Scientist: What surface of the target, UniProt O13800, does this nanobody cover?

The target is: MNQVTQFSGNSANLMLYWILKSYYSRFDRIMWIDTLGTFNPAALPLPCLEKTMLVRSFDAQGLKDAVDELESNLKSSEDQAYALCIDSFSNPIGLLMAQGNISFAHAFMMTLGRKCRILTRKFRLAVYLSTSLVYIKQLHLSKPALGNSWPFCLDHSYILEDQQHNKCLVHCNQSRKDLLGCSQLFLLLKGSFTHEYLTIDFYNGTPVSVSSKLHVSPSLYHSSTLNSPS

The starting binder is: DVQLVESGGGLVQPGGSLRLSCAASGRTFSSYAVGWFRQAPGKEREFIGAISGSGGSTYYAVSEKGRFTISRDNSKNTLYLQMNSLRPEDTAVYYCAAKEYFTAVWYSDYDYWGQGTLVTVSS

Modelled complex:
Amino acid sequence: MNQVTQFSGNSANLMLYWILKSYYSRFDRIMWIDTLGTFNPAALPLPCLEKTMLVRSFDAQGLKDAVDELESNLKSSEDQAYALCIDSFSNPIGLLMAQGNISFAHAFMMTLGRKCRILTRKFRLAVYLSTSLVYIKQLHLSKPALGNSWPFCLDHSYILEDQQHNKCLVHCNQSRKDLLGCSQLFLLLKGSFTHEYLTIDFYNGTPVSVSSKLHVSPSLYHSSTLNSPS
Amino acid sequence: DVQLVESGGGLVQPGGSLRLSCAASGRTFSSYAVGWFRQAPGKEREFIGAISGSGGSTYYAVSEKGRFTISRDNSKNTLYLQMNSLRPEDTAVYYCAAKEYFTAVWYSDYDYWGQGTLVTVSS
């Protein structure tokens, strides 16, 4: 709650469905901005759908209009808890950049991201975003799209790494450290990390197996962490 | 001011499809956000969905599970509701509504309303 959280990777939208399935009872209203046309209502329970407004917006202006509409709803319902899901945030921004005015697209993105963060501070709002990954050959790794300034709009960022058998590892992008011989999952709960260890199987878009354990001290291969157990 | 007139209602069998139209007259239609509501006998008015003045964003209450599609044609000053896979519980009076300022679409706070068109879904 009161935070902007990003999930990056091919399975990022499944994390958005998982979050809503897990936490919809904590929200009075849900807005889902679908920029890809891929929203699947069968992935959510009926009580969740009954409080969900689906917005179809296929360009950057439509995405901005939807956020402006959310702001109006927040002002009209100050005591209500809201969730905003954007699947995907990176697609309409990428289309705007492809039109050739990259400076405008970057300013548009940063203005919209800052607005989302301001709204989470002013109102009872949680924001969950999906973005794509970009492979960086020189570093032999993938990182979230949208460049080096974008993380200033985020409170949390997670990278989803697809595994065999419909499993996915979720790494904390900003503070994730490797565990003792195992890359395992932090579970995002209420906009903060839990000290839990979780494997998510994406069979039918839900976790199939979950294991918890206390997070061991910072990984030897990670330079920093926001969520390391102290 | 804008005046709104719905049409296209009628009797349809379960599983059928129906397209409702809402003709707008008066001020420039493109300056309004417009939406569809319905009211079944003995029930409160229910929001179905809306579309921005530009047409860039469409908003849906998801309880219909994607059976309804909203569109607008600003050159004809017309709002449309395409309804597919109709069920007896879709029987209602369907209203179009318009709002000069795009605010809280979850609230029935629209400025201008049509008189309604009846849709009956029955075998």

Colleague: It covers the target strand around M53 to R56 and the neighbouring helix carrying D65 and E69. Numbering each chain sequentially, binder T58 and Y60 pair with the strand's backbone, binder V62 nestles among target F39, L49 and L54, and CDR3 meets the helix. All structures and binding effects here are computed, not measured.

Scientist: Take F to K at position 102, A to Y at 104 and W to L at 106, all in CDR3.

Colleague: This candidate is predicted to be harmful. Leucine gives up tryptophan's broad contact around target M31 and M53, reaching only E69, and the lysine finds no steady partner. Lost packing may be responsible, though no single mutation can be blamed. The starting design remains the template, our best so far.

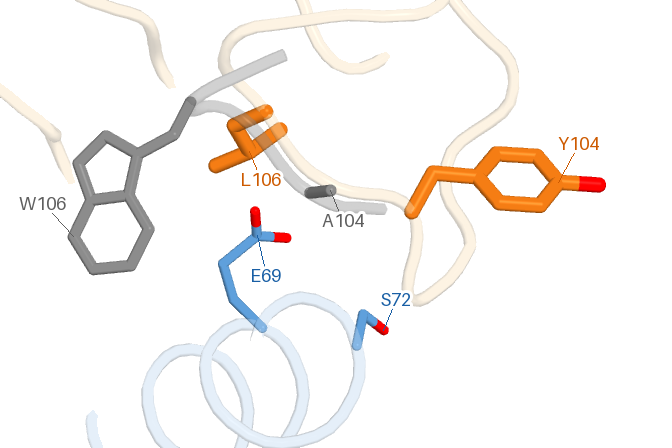
W to L at position 106 and A to Y at 104, old side chains gray and new orange, with target E69 and S72 in blue. These views use one predicted model apiece and draw its polar contacts as dashes; the text follows the consensus of the predictions, so the two can differ.

Scientist: What about Y to F at position 59, V to I at 62 and W to S at 106?

Colleague: These are predicted to be severely damaging. All three original residues rest against the target, but the candidate cannot be placed reliably, so there are no new contacts to interpret.

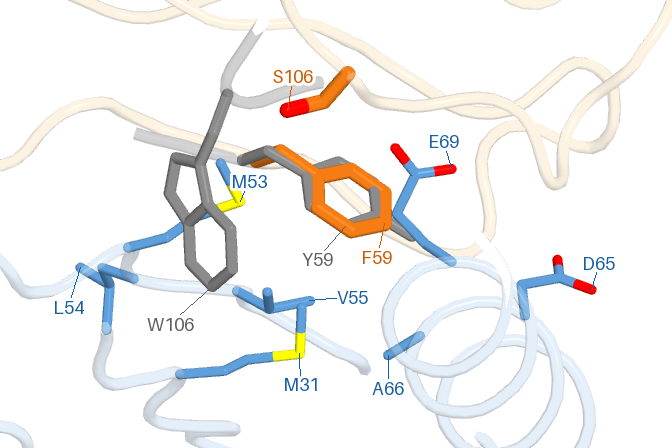
Y to F at position 59 and W to S at 106, with target M31, M53, V55 and E69.

Scientist: And S to T at position 52, G to S at 53, T to E at 58 and W to S at 106?

Colleague: That set is predicted to be advantageous and becomes the template. Binder E58, in CDR2, keeps its backbone hydrogen bond to target R56 and adds a salt bridge. This may outweigh the packing lost at binder 106, where serine makes a backbone hydrogen bond to target E69. Binder 52 and 53 still lack steady contacts.

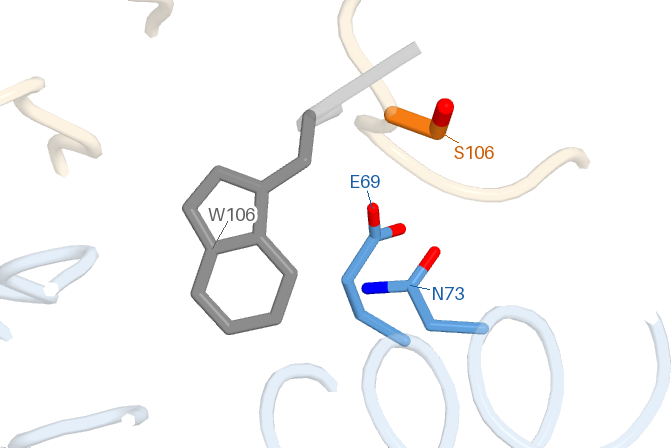
W to S at position 106, with target E69 and N73.

Scientist: What does G to S at position 56 do?

Colleague: It is predicted to be slightly harmful, so glycine stays. This CDR2 position goes from grazing the target to a backbone hydrogen bond with target F58, which does not explain the decline.

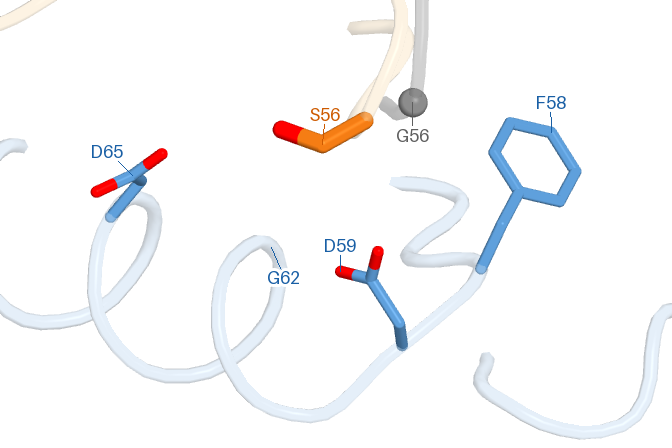
G to S at position 56, with target F58, D59, G62 and D65.

Scientist: How does T to R at position 52 fare?

Colleague: The mutation is predicted to be helpful and joins the template. Where threonine has no steady contact, the long, positive arginine reaches from CDR2 to form a salt bridge with target D65. It plausibly suits this acidic helix.

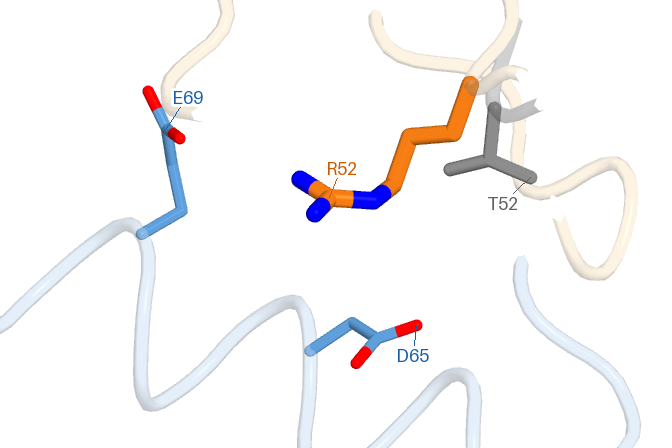
T to R at position 52, with target D65 and E69.

Scientist: Consider R to T at position 52, V to L at 62 and K to Y at 65.

Colleague: Together they are predicted to be neutral, leaving the template unchanged. The bridge to target D65 disappears. In the framework, leucine keeps most of valine's contacts, while tyrosine loses lysine's packing against target L46 and L49 and merely brushes P41. Binder V105 gains contact with target M53, perhaps compensating.

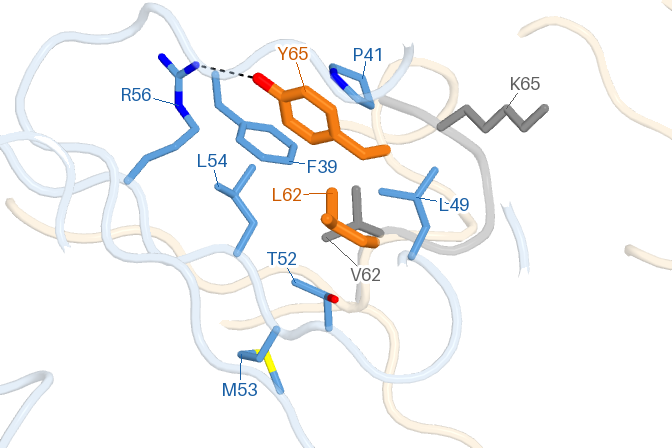
V to L at position 62 and K to Y at 65, with target F39, P41, L49 and L54.

Scientist: What of S to T at position 57, Y to F at 59 and A to L at 104?

Colleague: This candidate is predicted to be very harmful and is dropped. Binder 57 loses its hydrogen bond to target S57. Binder 59 and F47 both lose target M53, and binder V62 loses target L49. A new backbone bond from binder L104 to target E69 apparently cannot offset these losses.

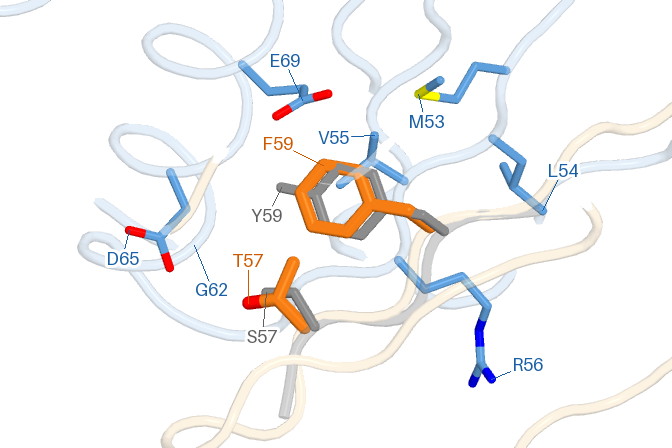
Y to F at position 59 and S to T at 57, with target M53, V55, D65 and E69.

Scientist: And S to G at position 53?

Colleague: It is predicted to be harmless, without improving on the template. Neither residue holds a steady contact. Binder R52 loses its salt bridge to target D65, suggesting that this particular pairing is dispensable.

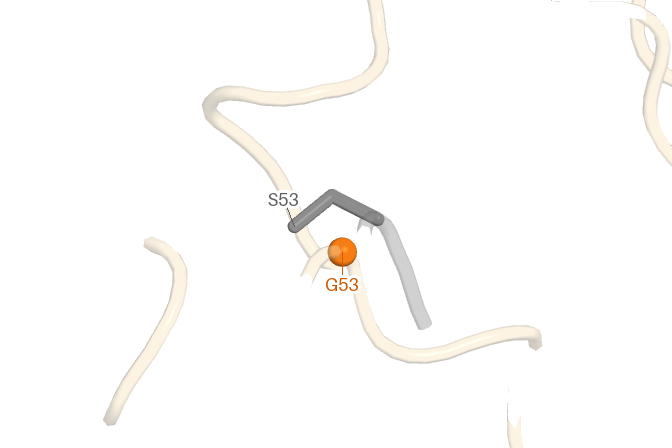
S to G at position 53, with no target residue near enough to draw.

Scientist: Suppose we combine S to T at position 57, Y to F at 59, K to W at 65 and F to S at 102.

Colleague: The combination is predicted to be slightly advantageous, making it the new template. Binder T57 hydrogen-bonds to target D65 instead of S57, and binder F59 keeps target M53, V55 and E69 while adding A66. Binder 65 moves from target L46 and L49 to L54 and R56, and binder 102 stays free. The mutations at 57 and 59 also occur in the much poorer candidate carrying L104, so their companions seem to matter.

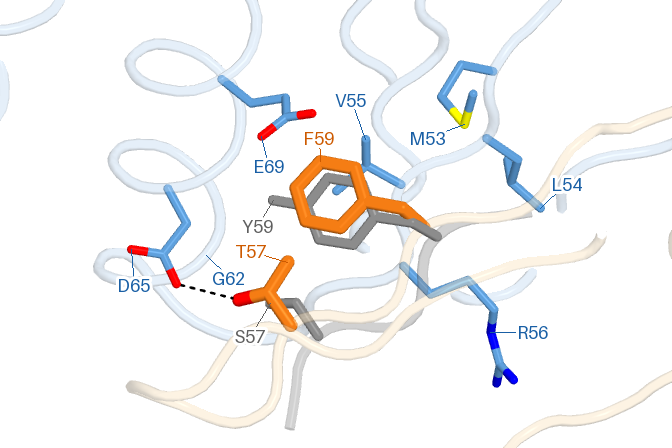
Y to F at position 59 and S to T at 57, with target M53, V55, D65 and E69.

Scientist: What happens with R to N at position 52?

Colleague: That is predicted to be damaging, so arginine stays. In this template it lies against target D65 and forms a salt bridge with E69. The shorter, neutral asparagine only hydrogen-bonds to D65, and binder T57 loses that partner, which probably loosens the hold on the helix.

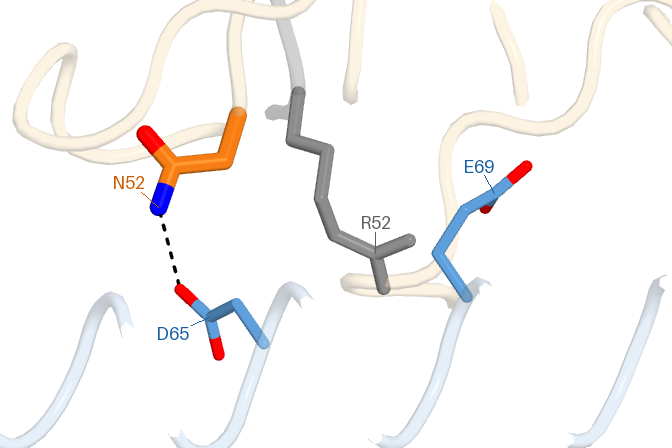
R to N at position 52, with target D65 and E69.

Scientist: How about R to T at position 52, S to R at 54 and S to T at 102?

Colleague: These are predicted to be tolerated, with no gain, and the template stands. Binder T52 touches target D65 but loses the bridge to E69. Binder 54, previously just grazing target D65, now forms a salt bridge with it, so one arginine may substitute for the other. Binder 102 remains unengaged.

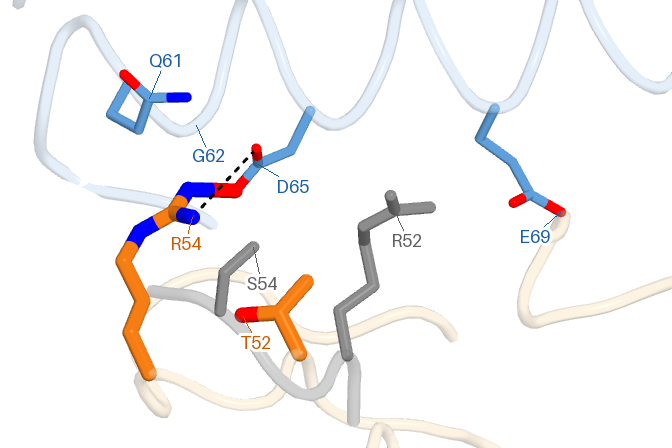
R to T at position 52 and S to R at 54, with target Q61, D65 and E69.

Scientist: And S to R at position 54 with S to F at 106?

Colleague: The pair is predicted to be highly damaging and is not kept. Binder R54 only skims target Q61 and D65, forming no salt bridge. Phenylalanine retains contact with target M53 but loses serine's side-chain hydrogen bonds to target E69 and N73.

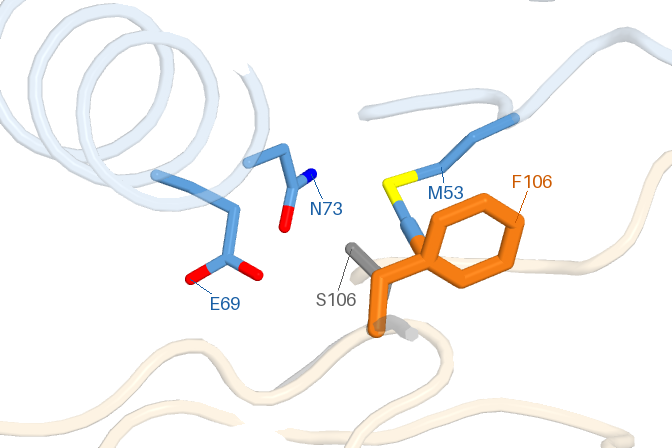
S to F at position 106, with target M53, E69 and N73.

Scientist: What about S to F at position 106 alone?

Colleague: Alone it is predicted to be harmless, though the template keeps serine. The ring lies against target M31, M53 and V55, apparently trading polar bonds for hydrophobic contact. That implicates binder R54 in the previous result, perhaps because it crowds or repels binder R52.

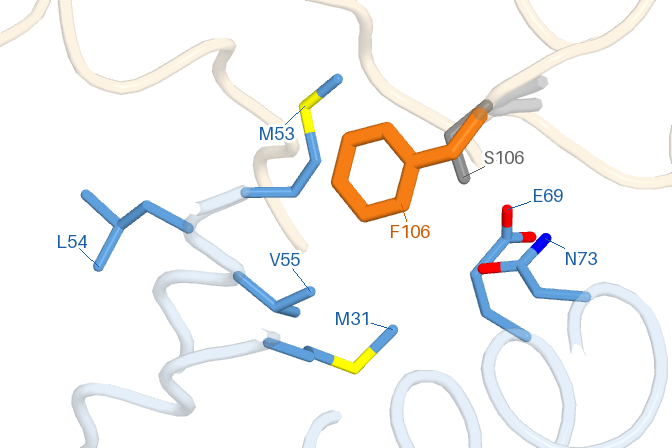
S to F at position 106, with target M31, M53, V55, E69 and N73.

Scientist: And S to R at position 54 with S to Y at 106?

Colleague: They are predicted to be very harmful. Tyrosine reaches target R29 but gives up the bonds to E69. Binder R54 again hardly meets target D65, and binder T57 loses it. This fits a conflict between the arginines, although tyrosine's share is not isolated.

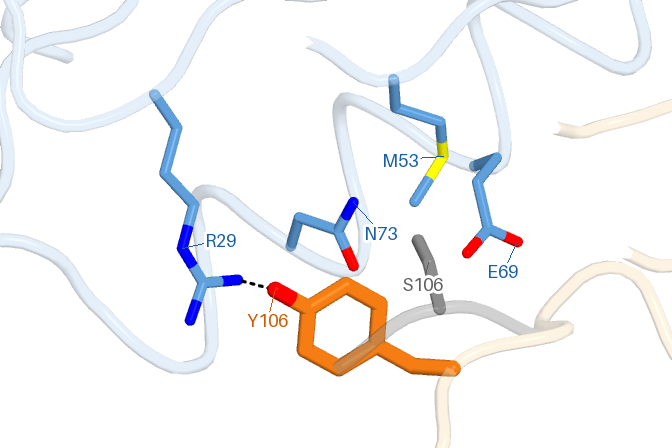
S to Y at position 106, with target R29, M53, E69 and N73.

Scientist: Which design is best overall?

Colleague: The current template, carrying R52, S53, T57, E58, F59, W65, S102 and S106. It is predicted to be far better than the start, with a confidently modelled interface.

Its sequence is: DVQLVESGGGLVQPGGSLRLSCAASGRTFSSYAVGWFRQAPGKEREFIGAIRSSGGTEFYAVSEWGRFTISRDNSKNTLYLQMNSLRPEDTAVYYCAAKEYSTAVSYSDYDYWGQGTLVTVSS

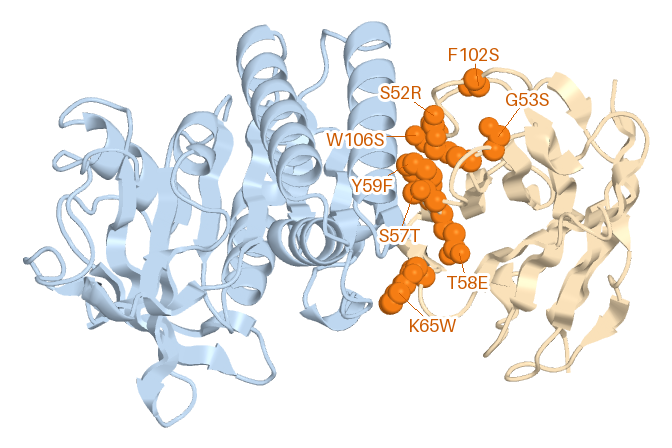
The whole final complex, target pale blue and binder pale orange, with side chains that differ from the start as orange spheres.

Scientist: So what does this target want from a binder?

Colleague: The predictions favor backbone pairing from binder 58, 60 and 62 along the target strand, with an acidic residue at 58 facing target R56. They favor an aromatic ring at binder 59 over target M53 and V55, and an aliphatic residue at binder 62 beside target F39 and L49. Binder T57 and W65 fit too, though the evidence for all these comes from grouped mutations.

For the acidic helix, they favor one CDR2 arginine, at 52 or alternatively 54. Binder 106 can use either serine's hydrogen bonds or phenylalanine's packing. They argue against asparagine at binder 52, mildly against serine at 56 and, by inference, against arginines at both 52 and 54.